A tryptophan, lying in a strand between a methionine and an arginine, is the most distinctive residue of this site on a DUF4232 domain-containing protein from Nocardioides.

The target's sequence: MSTTADRRPRRKALAALLVGILVATGCADAQEEPLRPTSTDGGPSEPAQDVPRPDVTFDVEVSPGSDAIAVSWSLTNTGDAPLMVVDRVPRASGASVAYDPEEAYVVGGDDGAVQVAQRLYDLPETDRMTWARLPRAGATELAPGDVLRRDLAVELPLRRSSPWGDDIGHGPIELPDPVTSVQFCLGVVAGEPEPSWGLDRTDGEVLLNHGGGAVAAQHVLCSDPIPLD

The binder, a 123-residue nanobody, starts as: QVQLQESGGGLVQAGGSLRLSCAASERLSSLYAMGWFRQAPGREREFLAQINFITDSIYYAESVKDRTTISRDNAKNTVYLEMNNLNADDTGIYFCAAKKLSGRYTPSKYDYWGQGTQVTVSS

Backbone model:
């Protein structure tokens, strides 16, 4: 007579399958806490992300190869306000500096982790140095509904690249040895610009200071860590 | 090979200023960074200031930040050090040094050094 008993076991089995499906659906949102600078990087611990995640869809693929780590990402602004995407890292370009979407910072984290990043960083903690002119990164303004896509690669073996340089007064800073994992992180800045951001709009470039107020308005989007052989 | 030549040293009165020049043998835009160091008798070489040509950043040693300025003139391939309010502890040999970008890798060391210029602070 009871049809209830047959329905409950089958419903529990279906619920177990739904839990498995829910785990798989989380992979499109690469929201992990950004890697913190280690003592080897000499930078401050990054604050917990107090800045709310902006309304975006972030897709990222990190593909280690024999000669390089390839990174492919896209960012869609699903909100109603423009965003600044910190997607341009400075490099030498002949007789000038280019803020290049194919360039990335490479900094050390905890437990052999390395961050490959297009983002702003806080001022490092040091009593030996002071910055009179802060380093900059380039940004792309991303209007509501728009999509930004970038492809880049960093050569292996990894070499440290920080906006703060190799030495903040306590000797050279090096990546972990060995490097056991890598993740990619992207900085997104929202809100009304303030003078402390160091915002500069010249010849179609949008530049922001590391170590300034833009860092306090940045949300950092990261891939899952990928093990390195 | 980058060659560096300091000039502008000599005798300076206490409370005065020094202004040093460092001419590079190539364009500053082809370098990564240039810095100034000094060495007092019997002491180790001390970092003073760096200008980075890639990131456009400038930083100073904390001990001299309030009275020190690093600057550049790209047309002359020259970097300058100005230090004010000198005292006897500022006596020493002042060196400029450079890091040169090789490919895309950031250099970790100052590989190129000038011969140095003597600064003597008198009372």

Numbering runs sequentially along each chain and follows no antibody scheme. All structures and binding effects here are computed predictions, not measurements. Each candidate is made from, and compared with, the reference: the best design so far, initially the starting nanobody.

What does Phe53→His/Asp56→Leu/Ser57→Asp do in the binder's CDR2 loop? It is predicted to weaken binding greatly. In the reference, Phe53 grazes target Val97, Asp56 forms a salt bridge and a backbone hydrogen bond with target Arg133, and Ser57 rests on target Pro135. Leucine cannot keep that salt bridge, but the candidate has no reliable pose to confirm a cause.

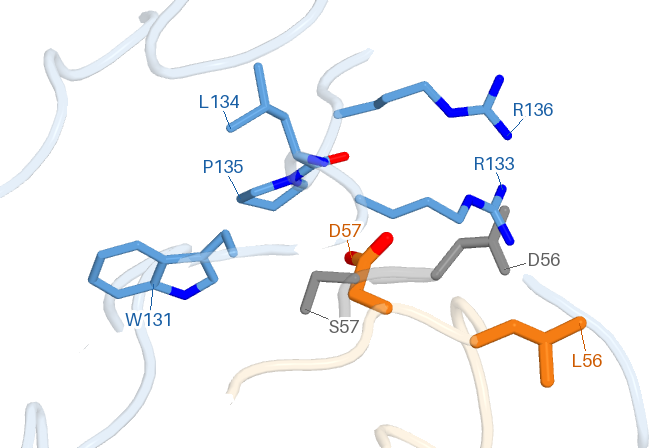
Ser57→Asp and Asp56→Leu near target Arg133, Pro135 and Arg136, with old side chains gray, new ones orange and target residues blue. Only one of the repeated predictions is pictured each time, with dashes for its possible hydrogen bonds; the text counts only contacts that most of the models share.

How does Phe53→Ser/Leu101→Phe fare? The candidate is predicted to bind more weakly. It removes the ring beside target Val97 and enlarges the CDR3 leucine that sits against target Ala92. Phenylalanine may fit poorly there, though the uncertain pose leaves either edit a suspect.

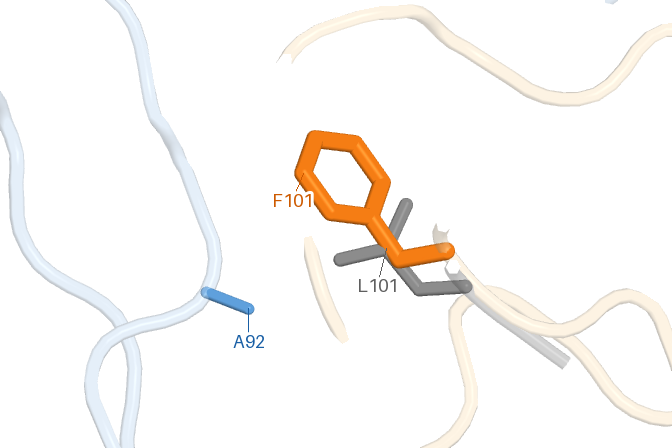
Leu101→Phe beside target Ala92.

What about Arg104→Glu/Tyr105→Phe, both in CDR3? Predicted binding weakens. Arg104 pairs with target Glu103, while Tyr105 hydrogen-bonds to target Glu155 and leans on target Arg159. Reversing the charge might bring repulsion, and phenylalanine lacks the hydroxyl, but no dependable pose emerges to check either idea.

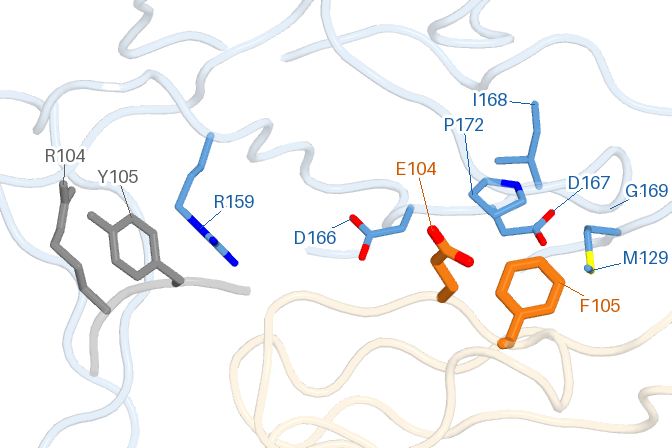
Arg104→Glu/Tyr105→Phe laid onto the earlier design's pose, near target Met129, Arg159 and Asp166.

Where does Phe53→Trp/Ile58→Val/Tyr59→Glu lead? These CDR2 edits are predicted to weaken binding. In the reference, Ile58 pairs backbones with target Ala132 and Arg133, and Tyr59 covers target Met129 and Trp131. A charge may suit that nonpolar patch badly, although the candidate cannot be placed with confidence.

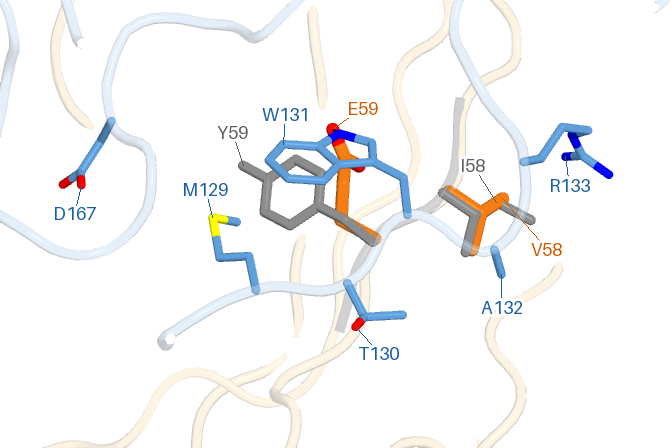
Ile58→Val/Tyr59→Glu along the target stretch from Met129 to Arg133.

And Thr55→Lys/Tyr59→Phe, in the same loop? The prediction is much weaker binding. A long, charged side chain replaces the compact threonine against target Pro135, and the ring over target Met129 and Trp131 loses its hydroxyl. Without a trustworthy pose, the loss remains unexplained.

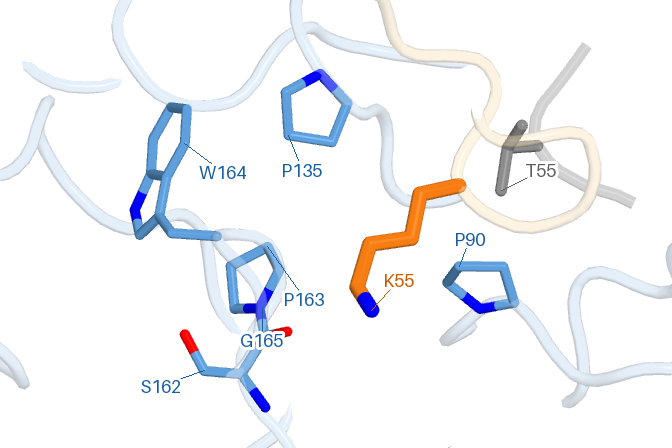
Thr55→Lys near target Pro90, Pro135 and Pro163.

What follows from Tyr59→Leu/Arg104→Ser/Tyr105→Thr? This candidate is predicted to bind far more tightly and becomes the reference. Leu59 keeps the packing against target Met129 and Trp131, and Ile58 gains contact with target Ala132. CDR3 actually gives up its salt bridge and hydrogen bond at these positions: Ser104 only skims target Glu155, and Thr105 has no lasting partner. Smaller side chains may let CDR2 settle more snugly, but no single edit can take the credit.

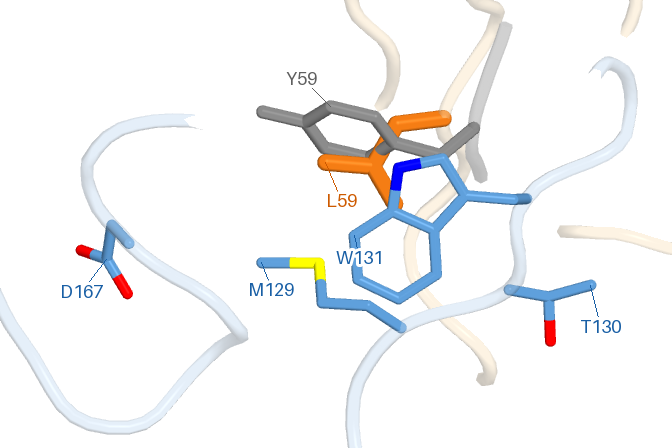
Tyr59→Leu beside target Met129 and Trp131.

How does CDR2 respond to Asp56→Glu/Ile58→Glu/Leu59→Thr? Predicted binding falls sharply. Asp56 in the reference bridges both target Arg133 and Arg136; Glu56 keeps only the second salt bridge, while reaching target Val97 and Tyr99. Glu58 retains the backbone pairing but loses the packing on target Ala132, and Thr55 moves from target Pro135 to Pro163. Thr59 adds a hydrogen bond to target Trp131, yet the new polar contacts apparently cannot repay the lost nonpolar surface and salt bridge.

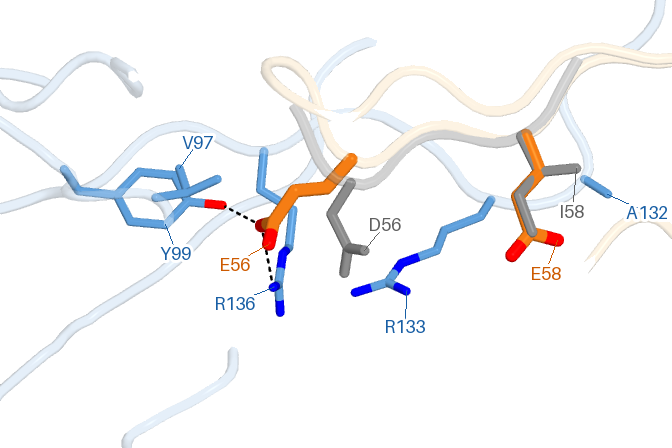
Ile58→Glu and Asp56→Glu near target Tyr99, Ala132, Arg133 and Arg136.

What happens with Phe53→Asn/Asp56→His? Predicted binding is essentially unchanged, and the reference stays. Asn53 brushes target Val97 as phenylalanine does. His56 trades the salt bridges for hydrogen bonds to target Tyr99, Arg133 and Arg136, plus packing against Arg136, while Thr106 gains a hydrogen bond to target Ser161. Position 56 therefore seems able to do without a negative charge.

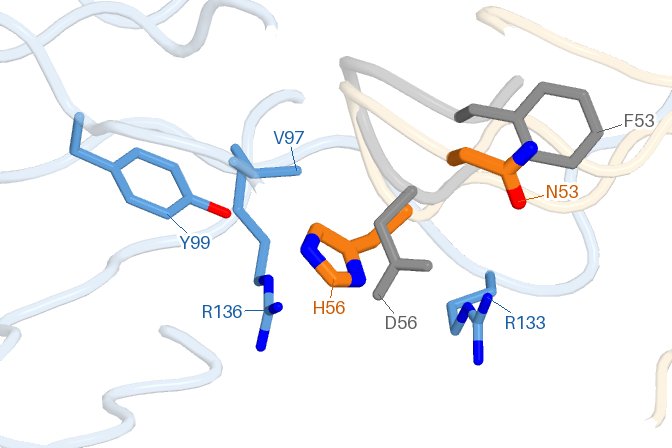
Asp56→His and Phe53→Asn near target Val97, Tyr99, Arg133 and Arg136.

What is the effect of Ser108→Glu/Lys109→Glu, late in CDR3? It is predicted to weaken binding. Ser108 lies at the fringe of target Asp166, while Lys109 and both new glutamates lack steady contacts. The pose shifts, bringing binder residues 102 to 104 against target Asp166 and Asp167. Added negative charge near this acidic loop may outweigh those new contacts.

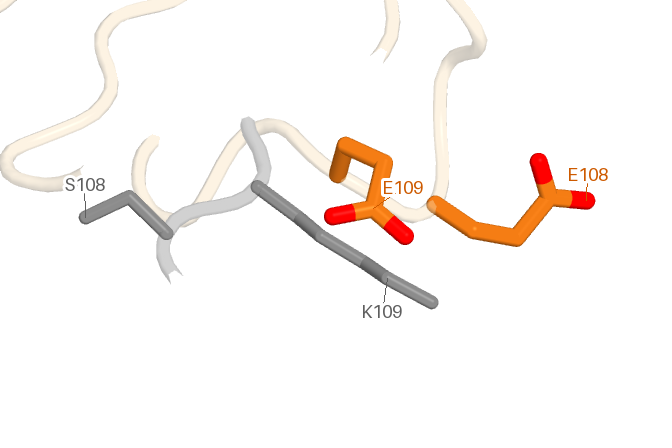
Ser108→Glu/Lys109→Glu with the old binder laid onto the new pose and no target residue close enough to draw.

How do two tyrosines, Leu59→Tyr/Ser102→Tyr, compare? The candidate is predicted to bind far more weakly, and its placement is uncertain. One ring returns to the position facing target Met129 and Trp131; the other replaces a CDR3 serine that just reaches target Arg159. Either could crowd the interface.

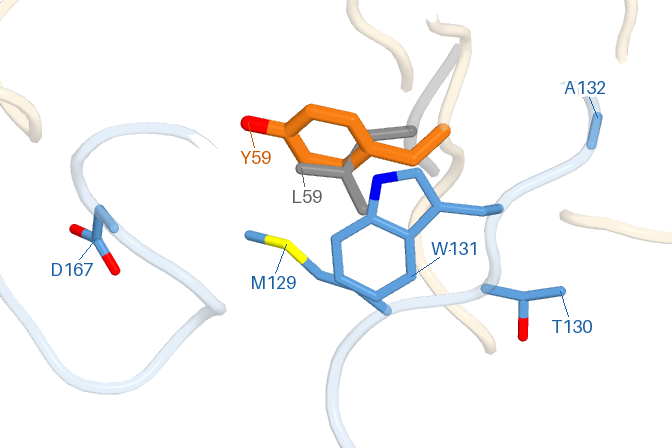
Leu59→Tyr near target Met129, Trp131 and Ala132.

What comes of Ile58→Leu/Leu59→His/Ser102→Asp? Weaker binding is predicted. Asp102 gains a salt bridge to target Arg159, and His59 still lies against target Met129 and Trp131, but Leu58 loses the packing on target Ala132. Isoleucine's shape, or leucine's nonpolar character at 59, may matter more than the added charge pair.

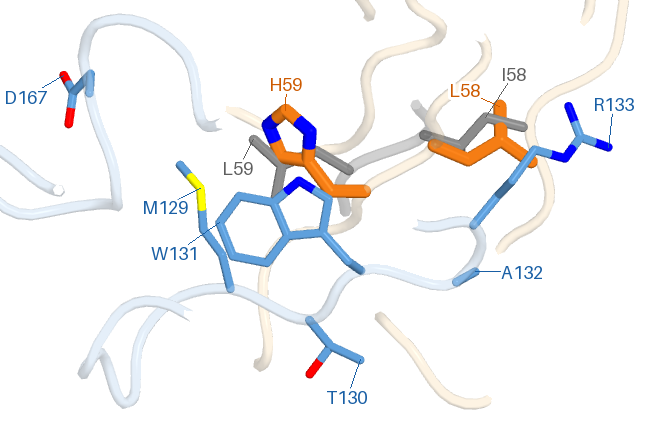
Ile58→Leu/Leu59→His beside target Met129, Trp131, Ala132 and Arg133.

And Ser104→Met/Ser108→Asp in CDR3? The pair is predicted to weaken binding. Met104 exchanges a faint contact with target Glu155 for an equally faint one with target Asp166, which position 108 no longer touches. Such small changes explain little, though an acid at 108 again accompanies a loss.

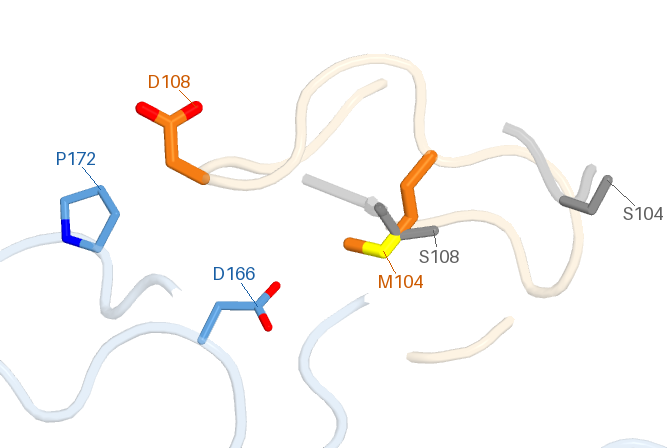
Ser104→Met/Ser108→Asp near target Asp166 and Pro172, with the old binder laid onto the new pose.

What does Ser57→Glu/Ser102→Tyr bring? A large drop in binding is predicted. Glu57 keeps the contact with target Pro135 and adds packing and a hydrogen bond with target Trp131, while Tyr102 finds no steady partner. The contacts do not account for the drop. Both candidates with an acid at 57 fare badly, but so do both with Tyr102.

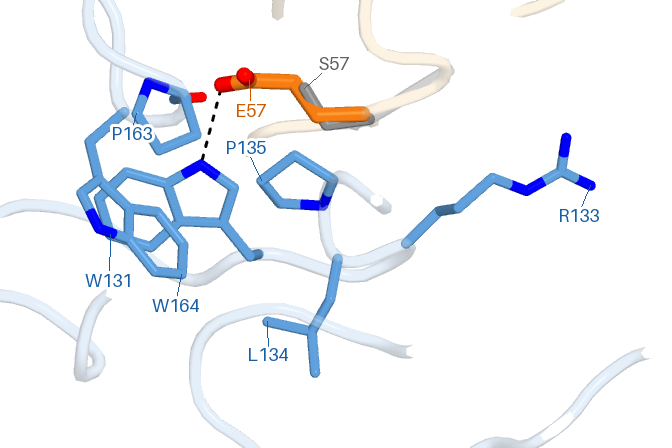
Ser57→Glu near target Trp131 and Pro135.

How does Asp56→His/Ser104→Arg turn out? It is predicted to strengthen binding, and both edits carry into a new reference. In place of salt bridges, His56 packs against and hydrogen-bonds to target Arg133 and Arg136. Arg104 goes from serine's marginal contact to salt bridges with target Asp100 and Glu103, despite the nearby positive charge of target Arg91. Since His56 with Asn53 makes no net difference, Arg104 may contribute, though neither edit is tested alone.

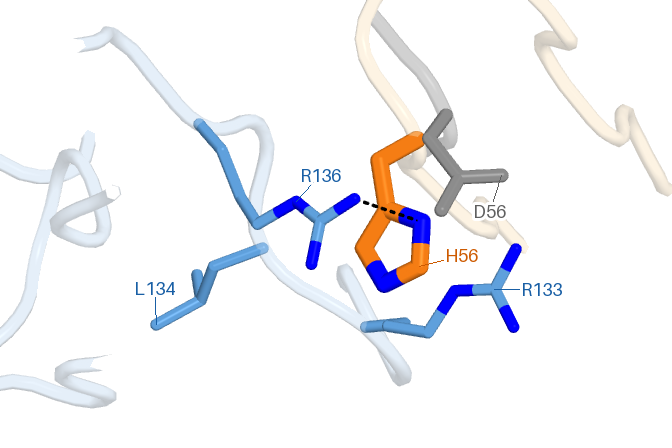
Asp56→His beside target Arg133 and Arg136.

What does Ser108→Glu/Lys109→Glu do on this background? It is predicted to bind much more weakly. Both original residues lightly touch target Asp166; Glu108 skims it and target Arg159, while Glu109 has no steady contact. In CDR2, Ile54 gains target Val97, but His56 loses its packing on both arginines and Thr55 loses a backbone hydrogen bond to target Arg136. Repulsion near the acidic loop may disturb the whole fit.

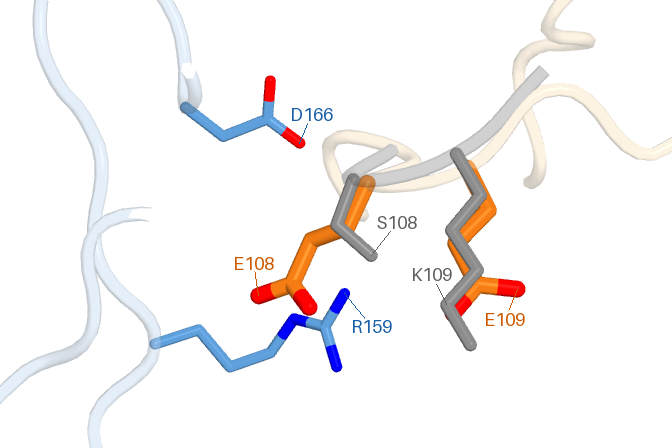
Ser108→Glu/Lys109→Glu near target Arg159 and Asp166.

What about His56→Asp/Arg104→Gly? This is predicted to weaken binding severely. Asp56 restores the salt bridges to target Arg133 and Arg136, but the ring's packing disappears, as does Thr55's backbone bond to Arg136. Gly104 gives up the salt bridges to target Asp100 and Glu103 and may also loosen CDR3. Either edit could be responsible.

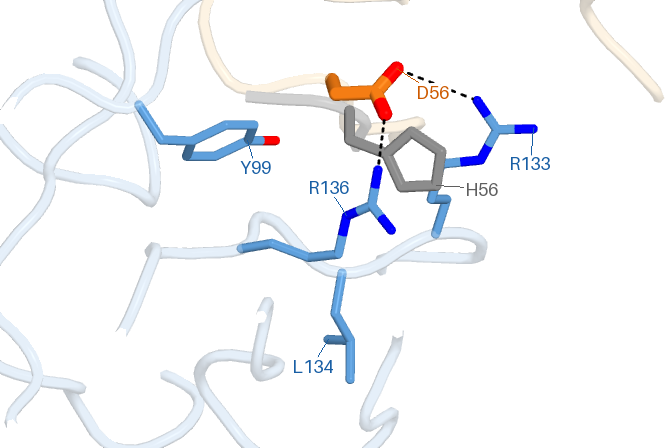
His56→Asp near target Tyr99, Arg133 and Arg136.

Where does His56→Trp/Thr105→Asp leave the design? It is predicted to bind more tightly and becomes the reference. Trp56 sheds histidine's side-chain hydrogen bonds but keeps the backbone bond to target Arg133 and the packing on Arg133 and Arg136; a broad aromatic ring generally suits arginine's flat, charged end. Thr105 by now rests on target Arg159, and Asp105 adds a salt bridge to that contact. Both edits plausibly help, but their shares are unknown.

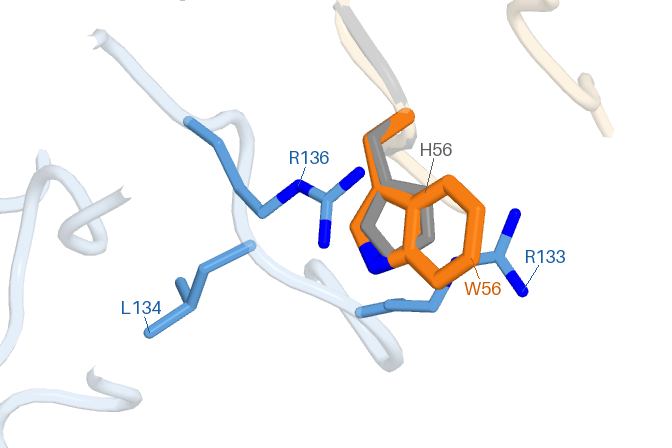
His56→Trp beside target Arg133 and Arg136.

This last reference is the best design overall, predicted to bind far more tightly than the start, with a confidently modelled interface. Its net edits are Asp56→Trp/Tyr59→Leu/Tyr105→Asp, position 104 having returned to arginine.

Its sequence is: QVQLQESGGGLVQAGGSLRLSCAASERLSSLYAMGWFRQAPGREREFLAQINFITWSILYAESVKDRTTISRDNAKNTVYLEMNNLNADDTGIYFCAAKKLSGRDTPSKYDYWGQGTQVTVSS

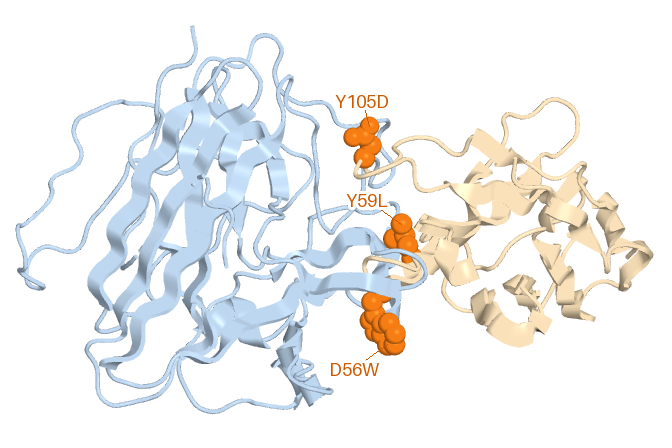
The whole final complex, with the target pale blue, the binder pale orange and side chains that differ from the start as orange spheres.

What, then, does this target want? The predictions favor a binder whose CDR2 and adjoining framework run along the target from Arg128 to Arg136, held by backbone hydrogen bonds from binder positions 55, 56, 58, 60 and 62. They favor an aromatic ring at 56 against target Arg133 and Arg136, isoleucine at 58 against target Ala132, and leucine at 59, alongside framework Phe47, on the Met129 and Trp131 patch. Small Ser57 stays against target Pro135, and nonpolar Ile54 and Leu101 meet target Ala92. In CDR3, the favored design has an acid at 105 facing target Arg159 and keeps arginine at 104, although its salt bridges are not evident in the final interface.

The predictions argue against acids at 57, 58, 108 and 109, polar replacements at 59 and tyrosine at 102, with the caveat that each comes bundled with other edits. An extra hydrogen bond or salt bridge does not ensure tighter predicted binding, especially when packing along the target strand is lost.